# An antibody Fv against a bacterial SMI1/KNR4 family protein

The target is a bacterial SMI1/KNR4 family protein: MRMNDLIQRVVRACPDRRNPDCASAAEVMRRLGVAPHCDMWMFYMAINGALPSVSGRLELLRIVGPGIPKIPDQAEYVWDRYELPANFLPLSSDEGEGMYLYDMSTEEVHDYCLARHDQFVTGQEQPRWERFHGFMMWYLGEASGT

The starting Fv, numbered sequentially along each chain: VH: QVQLQESGPGLVKPSETLSLTCTVSGFSVSDDFWHWVRQAPGKGLEWLGVIYPTGSTYYNTPFTSRLTISVDTSKNQFSLKLSSVTAADTAVYYCARKGYRSGAHWGQGTLVTVSS VL: EIVLTQSPDFQSVTPKEKVTITCRASQSIYLNLHWYQQKPDQSPKLLIKHNFFRASGIPSRFSGSGSGTDFTLTINSLEAEDAATYYCQQSKQYPYTFGQGTKLEIK

Modelled complex:
């Protein structure tokens, strides 16, 4: 499934989660260093996060708007709380010292936990998802496997 | 309010072990990242290492064989031991909590002189 | 290891003027650049974290800009109390490293 098809399915299922302000989302992502036209960029240009979670999965953050927490706000917090390099962006809140982290330098997604922090920051921990697209397929229950 | 205070001898003989303690108040030492930084007289800042909430440590490359950072949860302290010191180890030593959140919470620093 | 090079090493400045200090990283560090102020006989004090977030209690005359390898600390209207040595520091990877420092003095 292409990223655009996935986005359209999300828009159809959750029309109230469409991004209301693409220009603001583009500026936020530019400031954070997200590459234009990557899968993460395409998703957040169309969708403002906060999707209903599959049971046991963390809720995704918004990129823009008046509500909190948003990705930029949570990023500042987790960079400081967990001493994470700023190329990692949180896609979710930190619950039980765990969260989903997007690596802007590789476009991989990690299932982070504090207990394995040293393995994570030294590169010993492998990403759980090789791309943002694969993470979203898993998050929405579209990927094979349970 | 979190406060950090370094303590230990101000004079250490060459070839001996420099040993410092940082006493933490207002926060649990087991719940955060704790750093040691030093500054030779008239010189810049040099990061020495960190201890994680998990107990894992990372040391700056020149110190990997000589430096030990540890935690004593019963006294709410973390410590630094630097073995086989020389005059080049003369510096003000700072303990610090996470370099950012505190603005950072740094101790006031303690001068350690390595001299015969 | 990531080398940070500050410029200038020393600057003598007049109160109320705009001051800029630069920090160049030997490789991209994204937003992992922080600025510290150190006055004589004092501990370093964090000014700016992650390039553009002022630390708590830091006056708005201090700001950070740049990204990647080239970063700038700006003091928009210098106060006499800003006479100090300024350091940049990177947290992209271990070992954490500092720039060599920039000393500001008041004319």
């Amino acid at each position: 499934m292409r990223m655009n098809d996935l986005i359209q399915r999300v828009v159809r299922a959750c029309p109230d989660r469409r991004n209301p302000d693409c220009a603001s989302a583009a500026e936020v992502m530019r400031r954070l260093g997200v590459a234009p036209h990557c899968d993460m960029w395409m998703f957040y240009m169309a969708i403002n996060g906060a999707l209903p979670s599959v049971s046991g999965r963390l809720e995704l953050l918004r990129i823009v708007g008046p509500g909190i927490p948003k990705i930029p706000d949570q990023a500042e917090y987790v960079w400081d709380r967990y001493e994470l390099p700023a190329n990692f962006l949180p896609l979710s809140s930190d619950e039980g010292e765990g969260m989903y982290l997007y690596d802007m330098s590789t476009e991989e997604v990690h299932d982070y936990c504090l207990a394995r922090h040293d393995q994570f920051v030294t590169g010993q921990e492998q990403p759980r998802w090789e791309r943002f697209h694969g993470f979203m397929m898993w998050y929405l229950g579209e990927a094979s496997g349970t | 309010q979190v406060q950090l205070q370094e303590s230990g001898p101000g004079l250490v003989k060459p070839s001996e072990t420099l040993s410092l303690t940082c006493t933490v108040s207002g926060f649990s030492v087991s719940d955060d990242f704790w750093h040691w930084v030093r500054q030779a007289p008239g010189k810049g800042l040099e990061w020495l290492g960190v201890i994680y909430p998990t107990g894992s440590t990372y040391y700056n490359t020149p110190f990997t064989s000589r430096l030990t950072i540890s935690v004593d949860t019963s006294k709410n302290q973390f410590s630094l031991k630097l073995s086989s010191v020389t005059a080049a180890d003369t510096a003000v030593y700072y303990c610090a909590r996470k370099g950012y959140r505190s603005g950072a919470h740094w101790g006031q620093g303690t001068l350690v002189t390595v001299s015969s | 290891e990531i080398v940070l090079t500050q410029s200038p090493d020393f600057q003598s400045v007049t109160p109320k003027e705009k001051v800029t200090i630069t920090c160049r990283a030997s490789q991209s560090i994204y937003l992992n650049l922080h600025w510290y102020q150190q006055k004589p006989d004092q501990s370093p004090k964090l000014l700016i974290k992650h390039n553009f977030f002022r630390a708590s209690g830091i006056p708005s005359r201090f700001s950070g800009s740049g990204s990647g390898t080239d970063f700038t600390l700006t003091i928009n209207s210098l106060e006499a109390e800003d006479a100090a040595t300024y350091y940049c520091q990177q947290s992209k990877q271990y070992p954490y490293t500092f720039g060599q420092g920039t000393k500001l003095e008041i004319k």

All structures and effects on binding described here come from computation, not experiment.

## The contacts around target D80 and E83

The first variant is heavy K98->E + light N32->L + light K49->H. Heavy K98 rests against target E83, light N32 hydrogen-bonds to the backbone of target A86, and light K49 forms salt bridges with target E76 and D80. The set is predicted to destabilize the complex severely. No reliable pose emerges, but losing positive charge beside these carboxylates is a plausible cause.

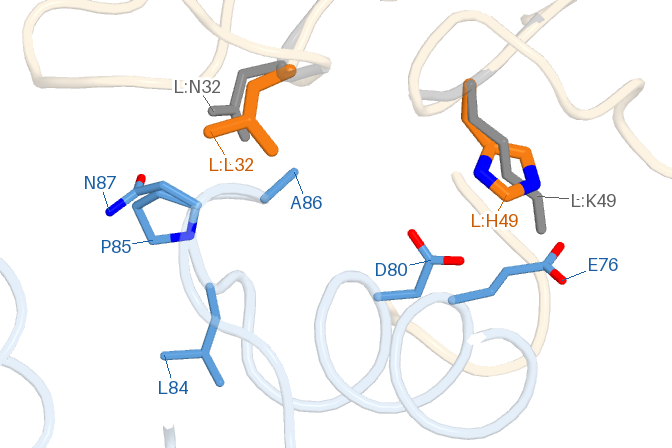
Light N32->L + light K49->H on the earlier pose near target E76, D80 and A86, with old side chains gray, new ones orange and target residues blue. Dashes in these pictures mark polar contacts in a single prediction; the description keeps to bonds found in a majority of the models.

Heavy S56->F + light L31->I + light Y94->A replaces a serine hydrogen-bonded to target D118, a leucine grazing target R31, L32 and A86, and a tyrosine brushing target V121. It comes out behind in the prediction. The pose is uncertain, though a phenyl ring cannot supply the serine's hydrogen bond.

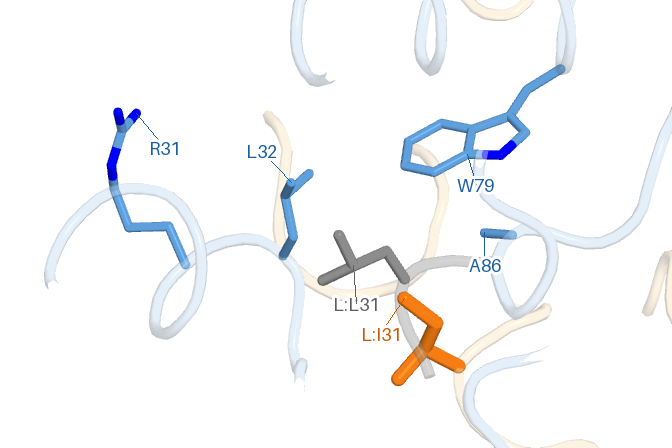
Light L31->I beside target R31, L32, W79 and A86.

In heavy H35->N + heavy Y100->H, the original histidine hydrogen-bonds to target E83 and the tyrosine lies against target D80. The pair is expected to hurt. Without a dependable model, I can only suggest that asparagine reaches E83 less well.

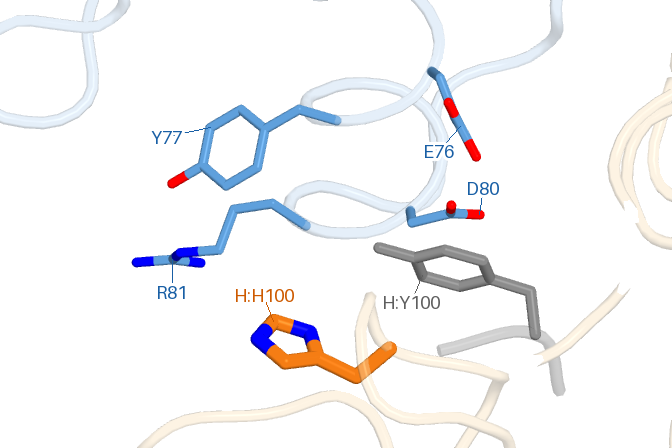
Heavy Y100->H on the earlier pose, near target Y77, D80 and R81.

Heavy F33->Y + heavy K98->M + heavy Y100->G alters the ring seated among target Y82, E83, L114 and H117, along with the residues against target E83 and D80. The prediction puts it behind. Its geometry is unresolved, and the lost charge or lost tyrosine ring could each contribute.

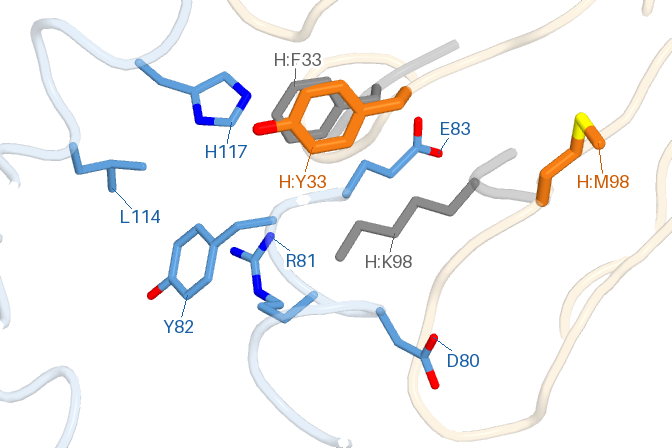
Heavy F33->Y + heavy K98->M near target Y82, E83, L114 and H117.

Next is heavy K98->D + heavy G99->N + light Y96->N. The lysine meets target E83, the tyrosine just reaches it, and the glycine has no consistent partner. A large destabilization is predicted. No clear pose results, but aspartate near E83 would probably be repelled.

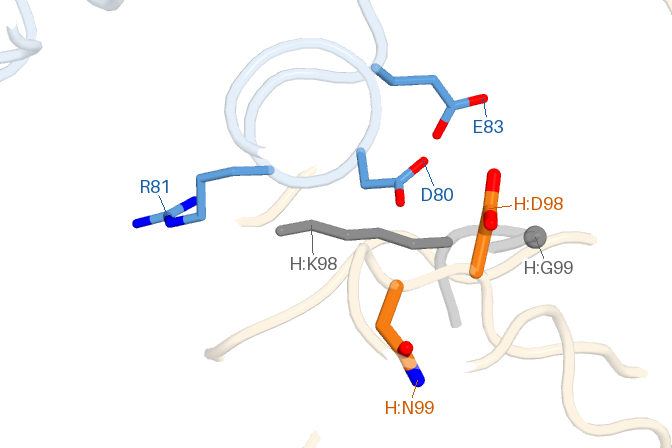
Heavy K98->D + heavy G99->N beside target D80, R81 and E83.

## The light-chain loops and CDR-H3

Light N32->M + light H50->S + light F53->M changes the residues lying against target P85 and A86, W79, and E76, respectively. This is expected to hurt badly. With no trustworthy pose, crowding at A86 and lost packing on W79 remain guesses.

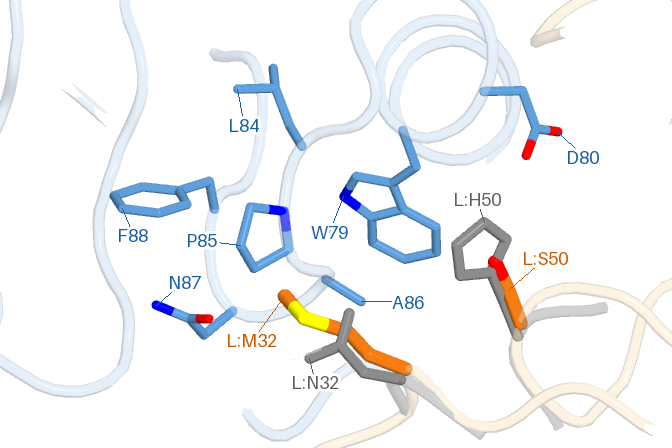
Light N32->M + light H50->S on the earlier pose, near target W79, P85 and A86.

Heavy K98->T + light Y94->W exchanges the lysine at target E83 and the tyrosine skimming target V121. It falls far behind in the prediction and has no settled pose. Losing the positive charge may matter even when no acid replaces it, though the bulky tryptophan is also suspect.

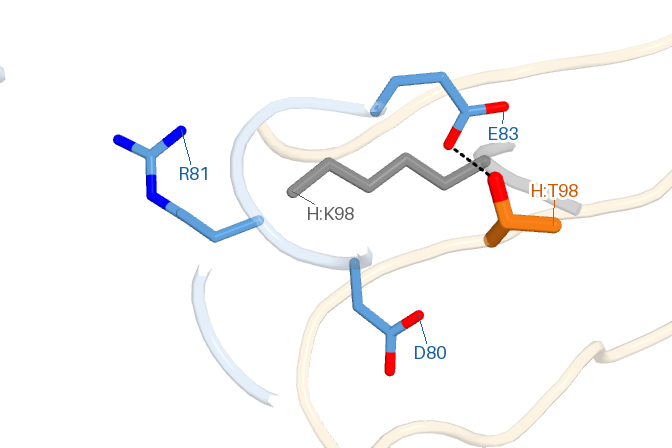
Heavy K98->T near target D80, R81 and E83.

Heavy K98->V + heavy R101->V + light F52->D replaces that lysine again, an arginine loosely touching target Y77, D80 and R81, and a ring against target R31. It is predicted to destabilize the complex, with a pose too uncertain to show why. The starting Fv remains the working design.

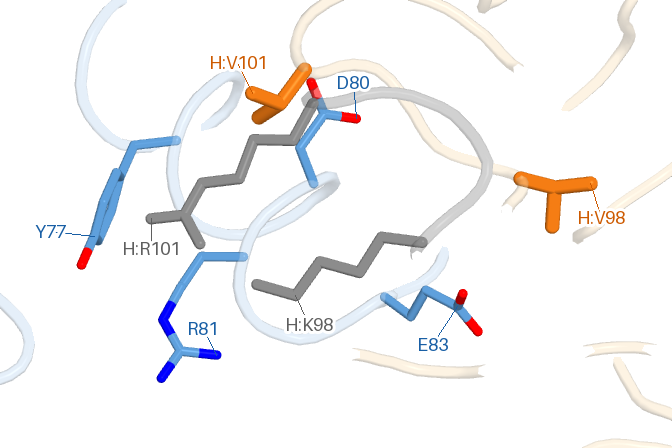
Heavy K98->V + heavy R101->V near target Y77, D80, R81 and E83.

Heavy R101->P + light Y30->F + light R54->Q changes the same heavy-chain arginine, a tyrosine against target N87 and S105, and an arginine with no regular target contact. It is predicted to stabilize the complex greatly, and all three substitutions enter the working design. Light F30 sits against target N87 and M104, while neither of the other new residues holds a steady contact in this model. Dropping the hydroxyl may suit the nonpolar methionine, and proline may stiffen CDR-H3, but their shares cannot be separated.

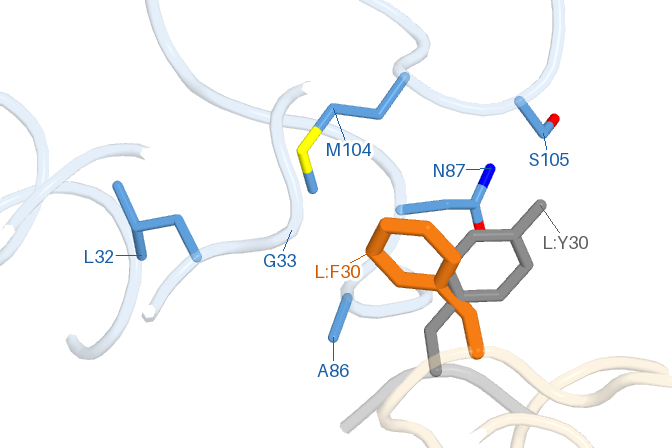
Light Y30->F among target N87, M104 and S105.

Heavy G99->V + light N32->S follows. The glycine's backbone now hydrogen-bonds to target E83, while the asparagine lies against target P85 and A86, bonding to the latter's backbone. The variant comes out ahead in the prediction and becomes the working design. Serine keeps the A86 bond, and valine only brushes E83. Light L31 gains contact with target W79, and light K92 with target N87. Perhaps the smaller serine lets the light chain settle closer, although valine may contribute too.

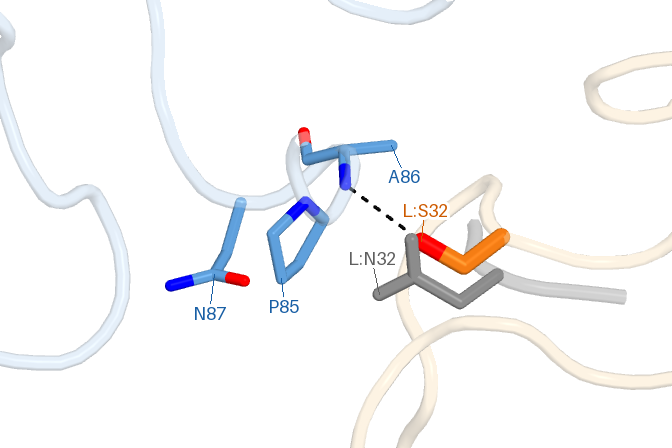
Light N32->S beside target P85, A86 and N87.

## The heavy-chain patch at target H117

Heavy F33->K + light H50->F + light F53->K replaces the ring among target Y82, E83, L114 and H117, the histidine against target W79 (now also bonded to D80), and the ring on target E76. The combination is expected to hurt. The lysines do form salt bridges, heavy K33 with E83 and light K53 with E76. However, light F50 cannot hydrogen-bond to D80, heavy H35 and Y52 lose their bonds to target E83 and D118, and the acidic heavy D32 approaches E83. The new ion pairs apparently fail to repay these costs.

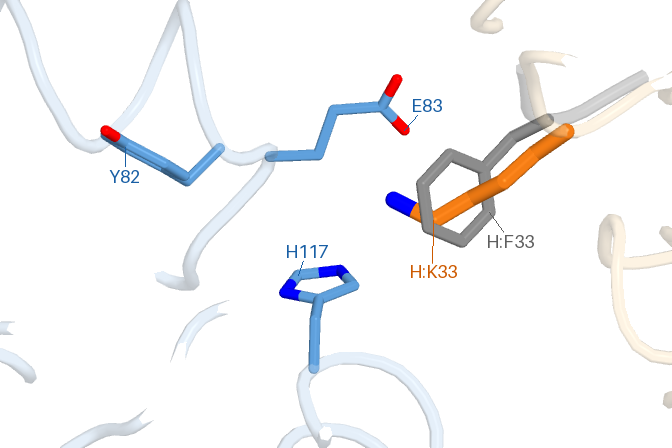
Heavy F33->K near target Y82, E83 and H117, with the old binder laid onto the new pose.

Heavy F33->H + heavy Y58->Q revisits that heavy-chain ring and changes a tyrosine resting on target T122. The prediction is essentially level, so the working design stays. Histidine hydrogen-bonds to target E83 and still meets H117, and glutamine keeps the T122 contact. Heavy T54 and S56 take over bonding to target D118 from heavy Y52, while packing on target L114 and light H50's bond to D80 are lost. Gains and losses seem to cancel.

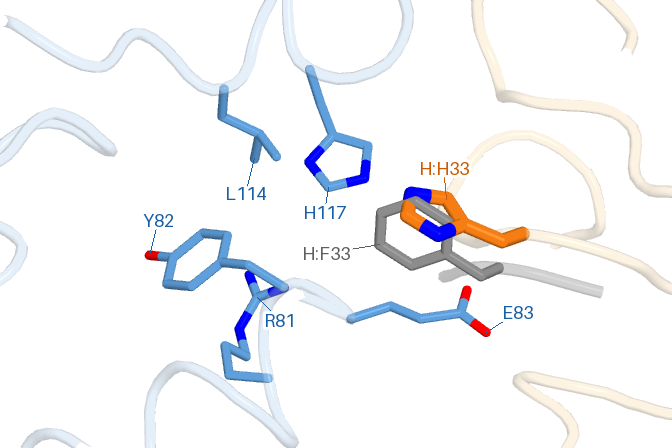
Heavy F33->H among target Y82, E83, L114 and H117.

## The light chain at target A86 and N87

Light S32->I + light H50->Q replaces the serine bonded to target A86 and the histidine engaging target W79 and D80. It comes out far behind in the prediction. Both new residues lean on A86, but the backbone hydrogen bond is gone, and neither light Q50 nor light L31 packs against W79. These losses probably outweigh new links from heavy K98 and S102 to D80.

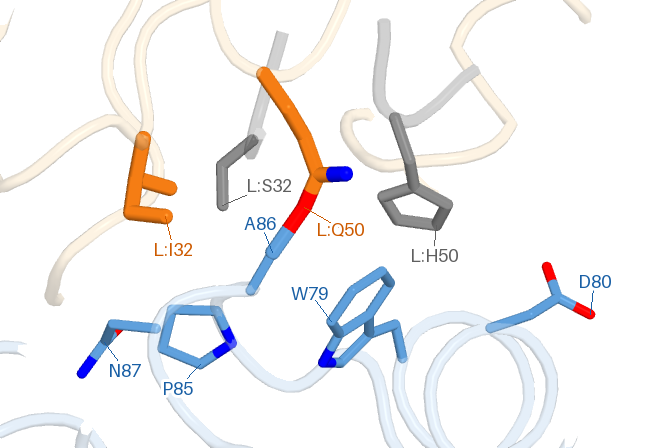
Light S32->I + light H50->Q near target W79, D80, A86 and N87.

Light S32->F + light Y94->R changes the same serine and a tyrosine at the fringe of target E83, H117 and V121. It is predicted to destabilize the complex sharply. There is no reliable pose, but phenylalanine may be too large to fit against the target backbone.

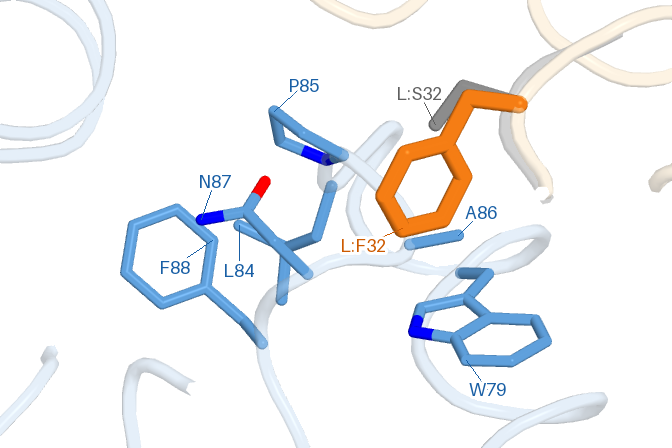
Light S32->F on the earlier pose, near target W79, P85, A86 and N87.

With light F30->T + light S91->M, the outgoing ring spans target N87, M104 and S105, and the serine grazes target P85. The pair is expected to hurt considerably. Threonine retains only N87, methionine makes glancing contacts, and light F52 leaves target R31. A short side chain probably cannot cover the ring's patch.

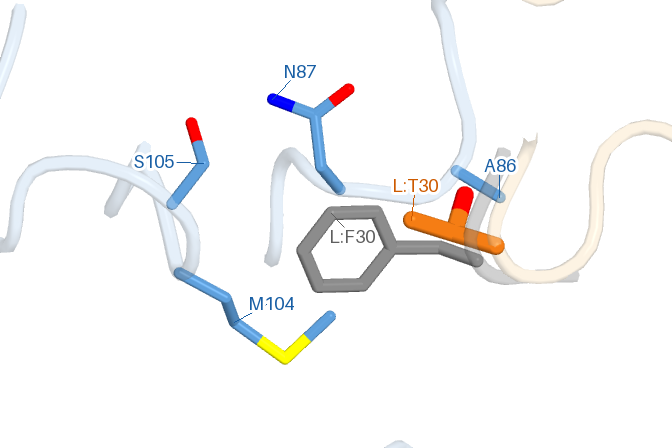
Light F30->T beside target N87, M104 and S105.

Light F30->H + light H50->M alters that ring together with the histidine at target W79 and D80. The prediction leaves it far behind. Light H30 still reaches target N87 and M104, and light M50 touches target W79 and A86, but the D80 bond and light L31's packing on W79 disappear. Those losses, or a more polar ring beside M104, could be responsible.

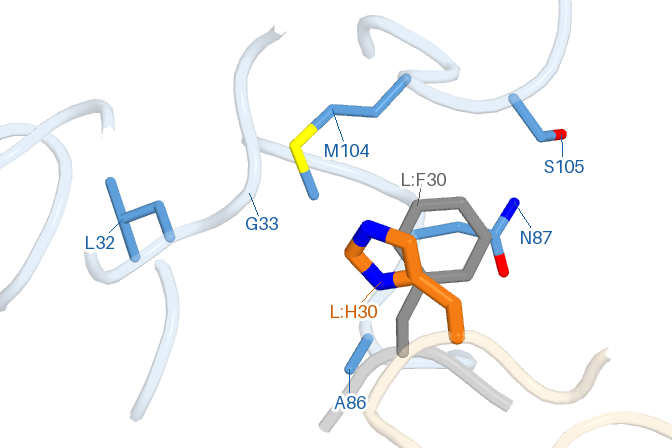
Light F30->H beside target N87, M104 and S105.

Heavy K98->E + light S32->Q + light S91->Y replaces a lysine now only skimming target D80, R81 and E83, plus the serines at target A86 and P85. It is predicted to destabilize the complex severely. The pose is unresolved, with charge repulsion and crowding both plausible.

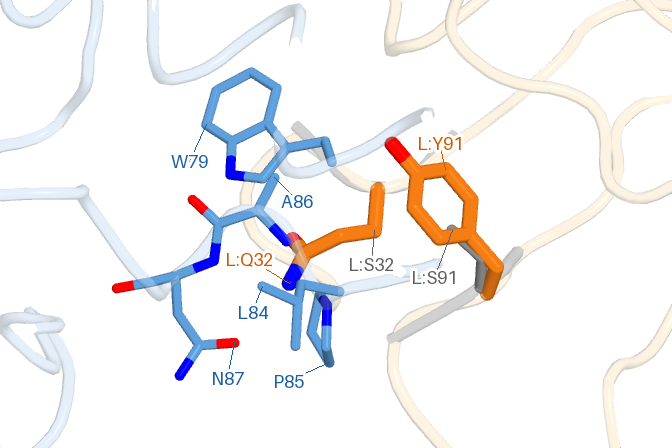
Light S32->Q + light S91->Y on the earlier pose, near target W79, P85 and A86.

## The whole interface

The best design carries heavy G99->V + heavy R101->P + light Y30->F + light N32->S + light R54->Q. It comes out far ahead of the start in the prediction, with a confidently modelled interface in which heavy P101 rests against target D80.

Its sequence: VH: QVQLQESGPGLVKPSETLSLTCTVSGFSVSDDFWHWVRQAPGKGLEWLGVIYPTGSTYYNTPFTSRLTISVDTSKNQFSLKLSSVTAADTAVYYCARKVYPSGAHWGQGTLVTVSS VL: EIVLTQSPDFQSVTPKEKVTITCRASQSIFLSLHWYQQKPDQSPKLLIKHNFFQASGIPSRFSGSGSGTDFTLTINSLEAEDAATYYCQQSKQYPYTFGQGTKLEIK

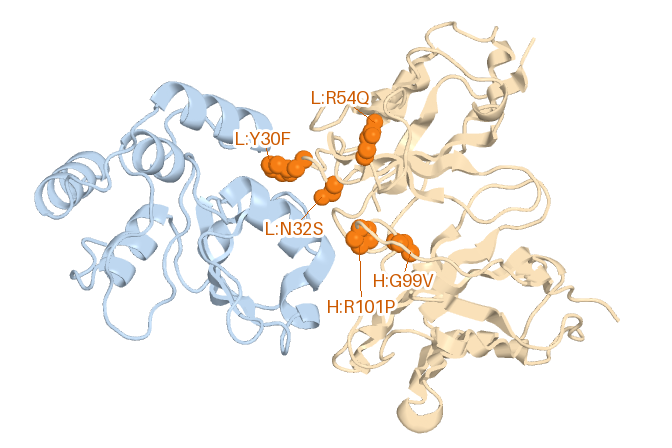
The final complex, with the target pale blue, the binder pale orange and side chains that differ from the start as orange spheres.

The predictions favor aromatic packing on either side of the target's acidic stretch. Heavy F33 sits among target Y82, E83, L114 and H117, where histidine also appears tolerable, and heavy Y52 meets target H117 and D118. Light 30 seems best served by a nonpolar ring over target N87 and M104, and light 32 by a small residue that hydrogen-bonds to the backbone of target A86.

Along the acidic stretch, they favor keeping heavy H35 and K98 near target E83, light K49 at target E76 and D80, and light H50 against target W79 and D80. They argue against acids at heavy 98, bulk at light 32, and trading the rings at heavy 33 and light 53 for salt bridges. Every variant combines substitutions, so each of these single-position preferences is an inference.